# Editing a nanobody against a fungal DUF427 protein

The target was a DUF427 domain-containing protein from Dikarya, and the sequence used may represent just one domain of it.

Target sequence: MSCATAKIGKTVLAKTDQWECVEGNVYFPRSSLQDSTGAFSLVKCDASTHCPWKGKASYYDIVIAETETVISEAAWYYEEPYKAAQNIKDYIAFYKNKVDVVVVVE

Starting nanobody (VHH): QVQLVESGGGLVRTGGSLRLSCAASGSIASIRPIKWYRQAPGLQREWIATILRTRPPMYASSVEGRFTGSRENEETVYLYLNNLEPEDTAVYYCEVSDLELGVDYWGQGTQVTVSS

The site on the target comprised a loop from Asp35 to Ala39, the strand residues Phe40, Ser41, Val63, Glu68, Thr69 and Val70, and the helical residues Ala65 and Glu66. Numbering runs sequentially along each chain and follows no antibody scheme.

All structures were modeled, and every verdict on binding was a computed prediction, with nothing measured. Each round edited the nanobody and compared the result with the reference, the best design up to that point.

## Round 1: Leu52 to Met

Leu52, in CDR2, lay against the target's Ala65 and Glu68. The calculation favored its replacement by Met, and this design became the reference.

Met52 kept both contacts and also reached target Val63. Elsewhere, binder Arg55 settled against target Glu68, while binder Lys35 lost its salt bridge to target Glu66. The longer, unbranched side chain probably fitted this largely nonpolar patch more closely.

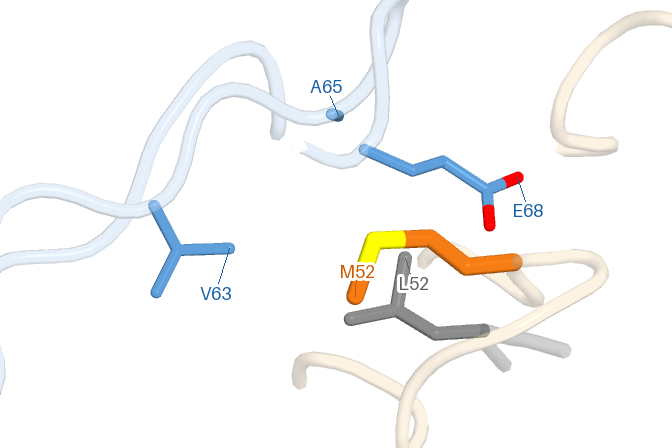
Leu52 to Met beside target Val63, Ala65 and Glu68, with the old side chain in gray, the new one in orange and target residues in blue. The close-ups each come from a single predicted structure, whose polar contacts are dashed; the text follows the consensus of the predictions, so the two can differ.

## Round 2: Ile28 to Leu

Ile28, in CDR1, had no lasting contact with the target. With Leu there, the prediction was essentially unchanged, and the reference stood.

Leu28 stayed clear of the target too, so exchanging these isomers presumably had little bearing on the interface.

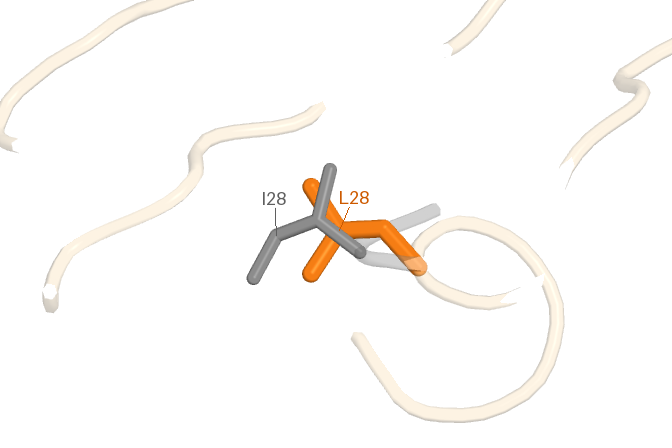
Ile28 to Leu, with no target residue near enough to be drawn.

## Round 3: Lys35 to Leu

Lys35, in CDR1, now only grazed target Thr37, Gly38, Ala39 and Glu66. The calculation was indifferent to Leu at this position, and Lys was retained.

Leu35 brushed just Thr37 and Gly38. In this reference the lysine apparently had no firm interaction to lose.

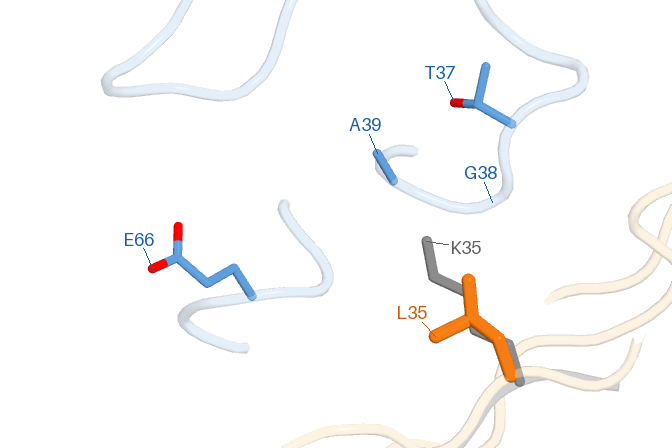
Lys35 to Leu near target Thr37, Gly38, Ala39 and Glu66.

## Round 4: Met58 to Phe

Met58, in CDR2, rested on target Phe40, Ser41, Val63 and Ala65. The edit to Phe was strongly favored by the calculation and was carried forward.

Phe58 touched Gly38, Phe40, Ser41 and Ala65, trading the contact with Val63 for one with the loop. A flat, rigid ring may suit a surface where glycine and alanine leave room for close approach. In the new reference, binder Lys35 and Thr50 were also hydrogen-bonded to that loop's backbone.

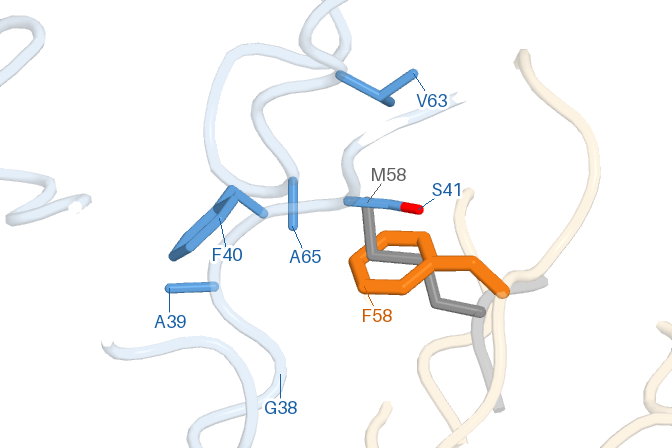
Met58 to Phe among target Gly38, Phe40, Ser41, Val63 and Ala65.

## Round 5: Lys35 to Asn and Arg55 to Tyr

Lys35 bonded to the backbone of target Thr37 and touched Gly38. Arg55, in CDR2, bonded to the backbone of target Glu68 and lay against Glu68 and Val70. Together, Asn35 and Tyr55 were disfavored, and neither was kept.

Asn35 only skimmed the loop. Tyr55 retained a hydrogen bond with Glu68 and touched Val63 in place of Val70, while binder Glu100 gained a salt bridge to target Lys10. The lost bond to Thr37 was a plausible cost, but this round alone could not separate the edits.

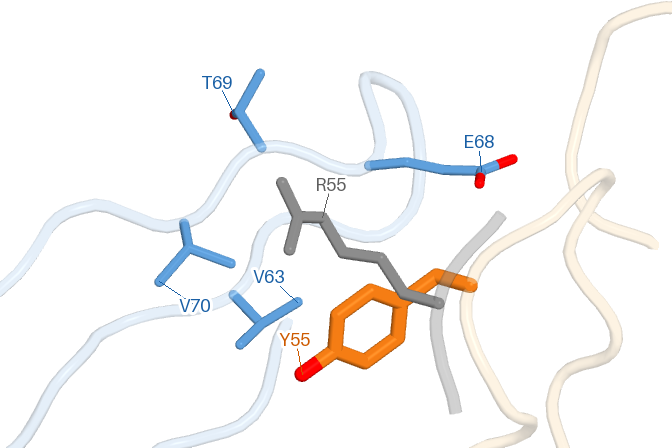
Arg55 to Tyr beside target Val63, Glu68, Thr69 and Val70.

## Round 6: Phe58 to Trp

Phe58 covered target Gly38, Phe40, Ser41 and Ala65. The calculation disfavored Trp, so Phe remained.

Trp58 preserved all those contacts and added Val63, so its own contacts did not explain the result. Binder Met52, however, lost target Val63, and binder Arg55 shifted from Val70 to Val63. The larger ring may have crowded its neighbors.

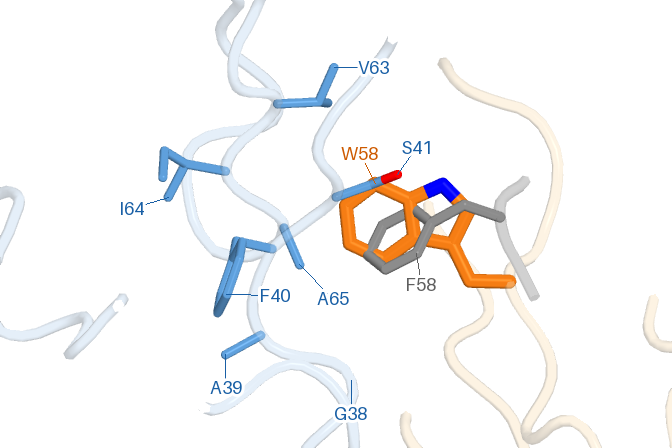
Phe58 to Trp among target Gly38, Phe40, Ser41, Val63 and Ala65.

## Round 7: Pro33 to Arg and Phe58 to Glu

Pro33, in CDR1, touched target Ala65, as did Phe58 from its seat by Gly38, Phe40 and Ser41. Putting Arg at 33 and Glu at 58 was heavily disfavored, and the pair was discarded.

The model could not place this variant reliably on the target. Both edits introduced charge where nonpolar side chains had made contact, and either could have been responsible.

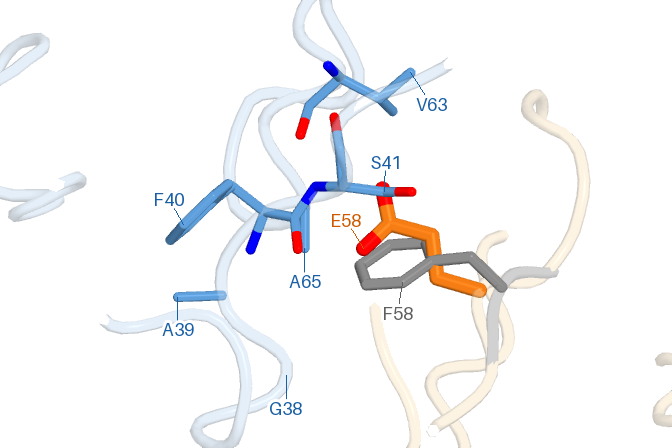
Phe58 to Glu, laid onto the earlier design's pose, near target Gly38, Phe40, Ser41 and Ala65.

## Round 8: Thr50 to Leu and Leu99 to Arg

Thr50, in CDR2, hydrogen-bonded to the backbone of target Gly38, and Leu99, in CDR3, leaned on target Glu66. The calculation came out strongly against Leu50 with Arg99, leaving the reference in place.

Again no dependable binding arrangement emerged. Leu lacks the hydroxyl that Thr offered the loop, and Arg, although opposite in charge to Glu66, may not have fitted. Their separate effects were unknown.

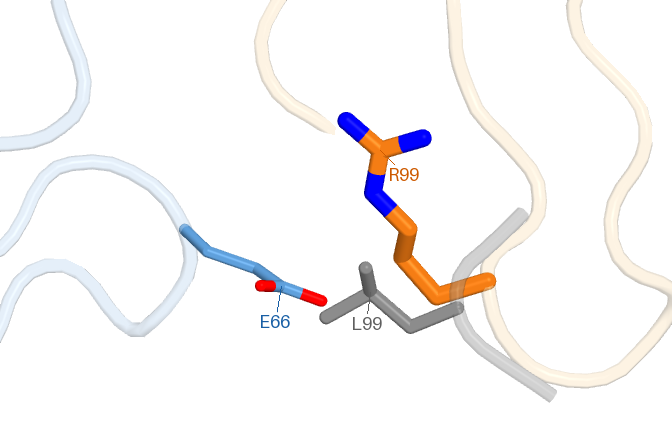
Leu99 to Arg beside target Glu66.

## Round 9: Phe58 to Ser

The ring of Phe58 spanned target Gly38, Phe40, Ser41 and Ala65. Ser in its place was disfavored by a wide margin and was dropped.

Ser58 made only glancing contact with Ser41. Binder Thr50 lost its bond to target Gly38, and the framework residue Trp47 lost target Ser36. Although binder Lys35 regained its salt bridge to target Glu66, removing the ring seemed to have loosened the hold on the loop.

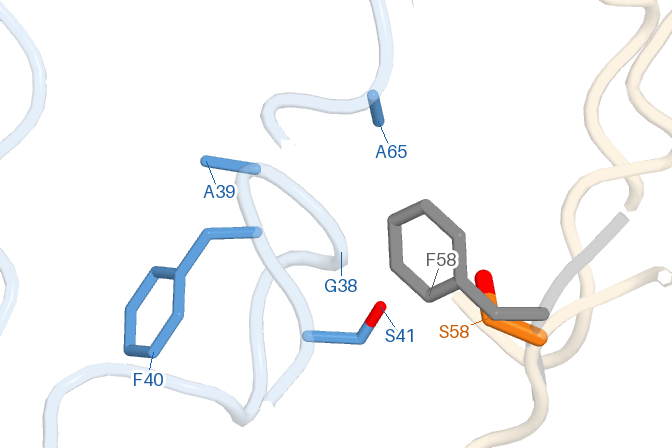
Phe58 to Ser near target Gly38, Phe40, Ser41 and Ala65.

## Round 10: Thr50 to Tyr

The hydroxyl of Thr50 reached the backbone of target Gly38. The calculation strongly disfavored Tyr here, and Thr stayed.

The variant's position on the target could not be predicted with confidence. Tyr also has a hydroxyl, but carries it on a large ring, probably too far out to make the same bond and with too much bulk for the space.

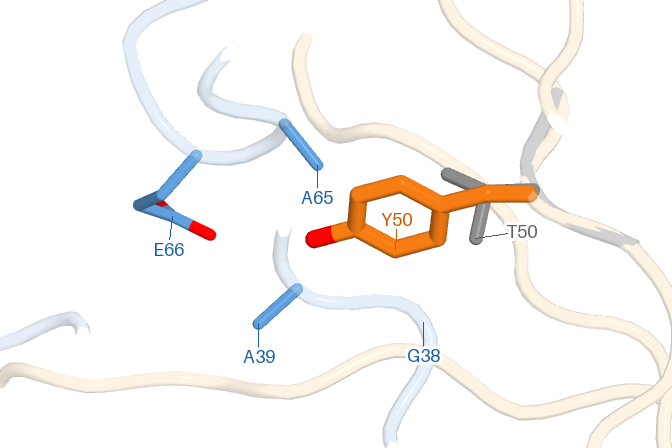
Thr50 to Tyr, laid onto the earlier design's pose, near target Gly38, Ala39, Ala65 and Glu66.

## Round 11: Leu99 to Thr

Leu99 touched only target Glu66. Thr was neither favored nor disfavored, and the reference kept Leu.

Thr99 maintained that contact, hydrogen-bonded to Glu66 and made a backbone hydrogen bond with target Lys10. Such bonds often merely replace bonds to water, which may be why they brought no predicted gain.

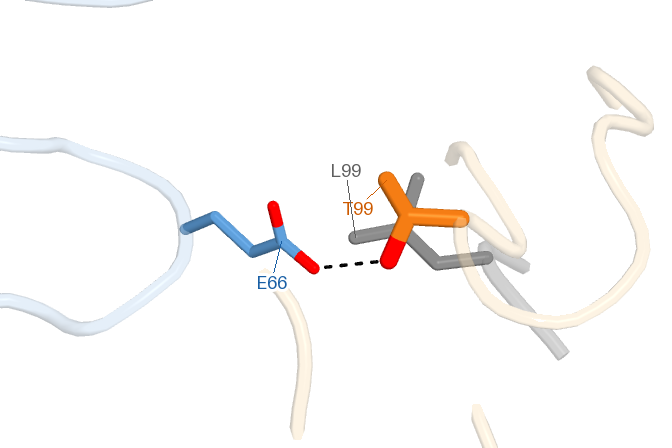
Leu99 to Thr beside target Glu66.

## Round 12: Lys35 to Asn

Lys35 lay along target Gly38 and bonded to the backbone of Thr37. On its own, the edit to Asn was sharply disfavored and was not adopted.

Asn35 only brushed Thr37, probably being too short to make the bond, and the salt bridge from binder Glu100 to target Lys10 reappeared without rescuing the design. Leu had been tolerated in round 3, but the lysine had not yet formed this bond. The milder setback in round 5 suggested that Tyr55 had partly offset Asn35.

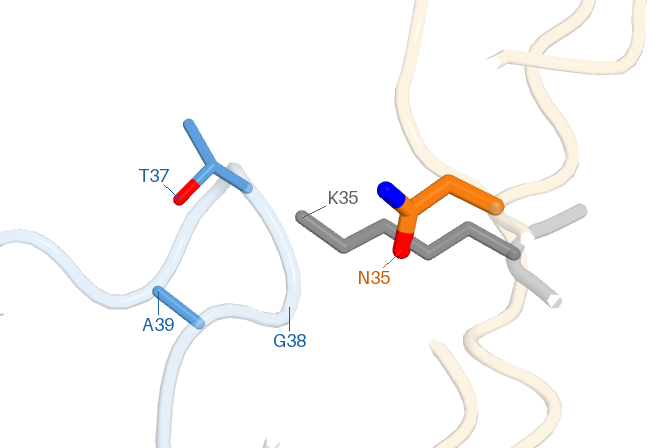
Lys35 to Asn near target Thr37, Gly38 and Ala39.

## Round 13: Thr50 to Ser and Leu99 to Ile

Thr50 held the backbone of target Gly38, and Leu99 sat against target Glu66. The combination of Ser50 and Ile99 was greatly disfavored by the calculation, so the reference was unchanged.

Ser50 still made the hydrogen bond, and Ile99 still touched Glu66. The small shifts elsewhere matched those of the neutral round 11. The contacts therefore offered no explanation, and neither edit could be singled out.

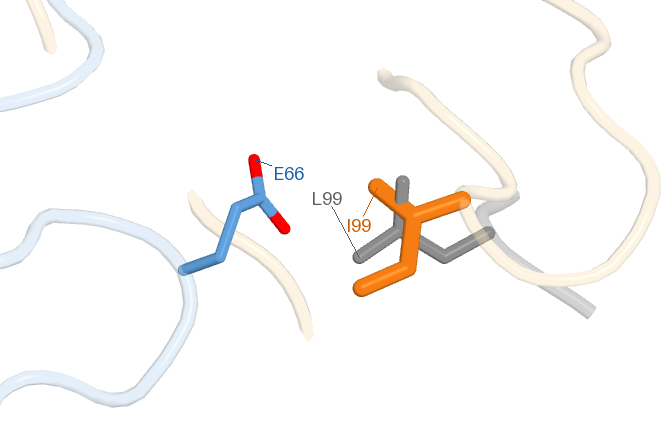
Leu99 to Ile beside target Glu66.

## Round 14: Arg32 to Gly and Arg55 to Leu

Arg32, in CDR1, formed a salt bridge with target Glu66. Arg55 bonded to the backbone of target Glu68 and touched Glu68 and Val70. The calculation favored Gly32 with Leu55, and both entered the reference.

Gly32 had no stable contact with the target, whereas Leu55 lay across Glu68, Thr69 and Val70. A compact nonpolar side chain may have suited this strand, or glycine may have relaxed CDR1; the credit could not be divided. The design had improved despite losing a salt bridge and a hydrogen bond.

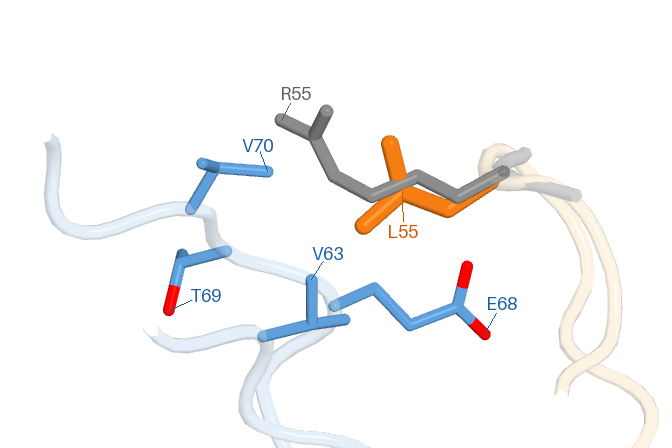
Arg55 to Leu beside target Val63, Glu68, Thr69 and Val70.

## Round 15: Phe58 to Glu

In the updated reference, Phe58 still met target Gly38, Phe40, Ser41 and Ala65. Glu, now tried alone, was heavily disfavored and set aside.

Glu58 hydrogen-bonded to Ser41 but lost the other contacts, and binder Lys35 and Thr50 both lost their bonds to the target loop. A carboxylate was evidently a poor substitute for the ring, and this edit might alone have accounted for round 7.

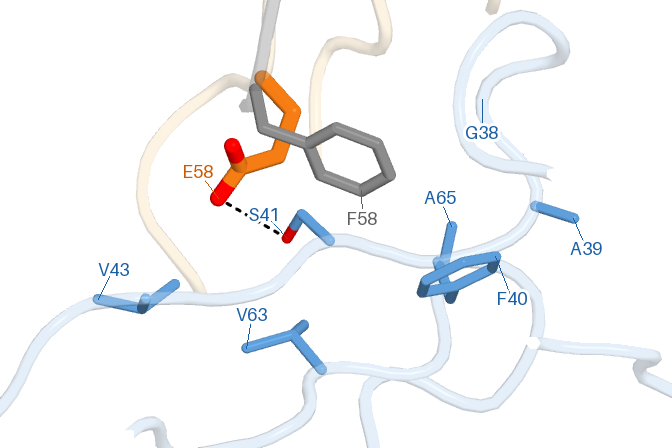
Phe58 to Glu among target Gly38, Phe40, Ser41, Val63 and Ala65.

## Round 16: Phe58 to Leu

Phe58 bridged target Gly38 and Ala65 as well as Phe40 and Ser41. The calculation weighed heavily against Leu, and Phe was retained.

Leu58 touched only Phe40 and Ser41. Nonpolar character alone was apparently insufficient without the reach to get to Gly38 and Ala65.

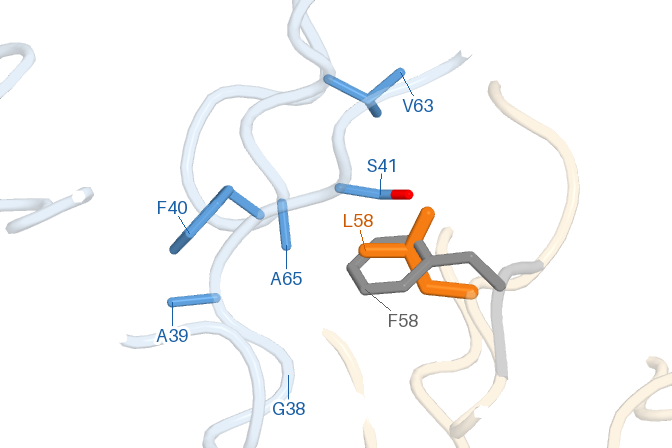
Phe58 to Leu among target Gly38, Phe40, Ser41, Val63 and Ala65.

## The resulting design

The best design overall came from round 14 and carried Arg32 to Gly, Leu52 to Met, Arg55 to Leu and Met58 to Phe. The calculation strongly favored it over the starting nanobody and predicted its interface with confidence.

Final sequence: QVQLVESGGGLVRTGGSLRLSCAASGSIASIGPIKWYRQAPGLQREWIATIMRTLPPFYASSVEGRFTGSRENEETVYLYLNNLEPEDTAVYYCEVSDLELGVDYWGQGTQVTVSS

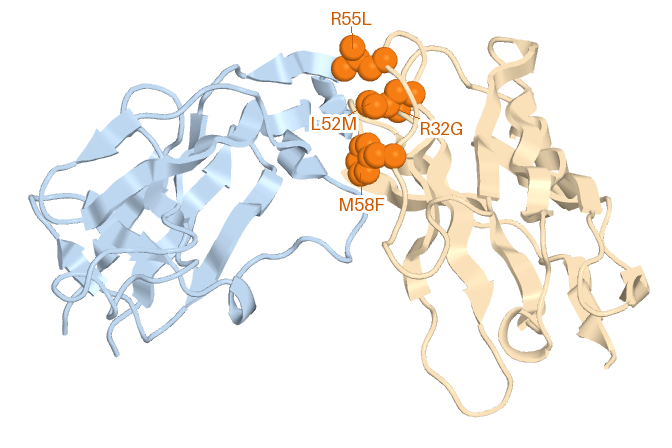
The whole final complex, with the target in pale blue, the binder in pale orange and the side chains that differ from the start as orange spheres.

## What this target wants from a binder

The predictions favored an interface centered on CDR2, above all on Phe58 lying over target Gly38, Phe40, Ser41 and Ala65. Met and Trp served less well there, and Leu, Ser and Glu far less well. Nearby, they favored a flexible, nonpolar Met52 reaching target Val63. Leu55 along target Glu68 to Val70 was favored as a pair with Gly32.

The preferred polar contacts largely involved backbone. The long Lys35 and the small, hydroxyl-bearing Thr50 bonded to target Thr37 and Gly38, respectively, with binder Trp47 resting on the same loop. Binder Arg53 and Thr54, which were never edited, hydrogen-bonded to target Glu68. Position 28 tolerated Leu, and position 99 tolerated Thr.

The predictions argued against changing the ring at 58, shortening Lys35 to Asn and putting a bulky side chain at 50. They gave little reason to pursue salt bridges to target Glu66 at the expense of a close fit.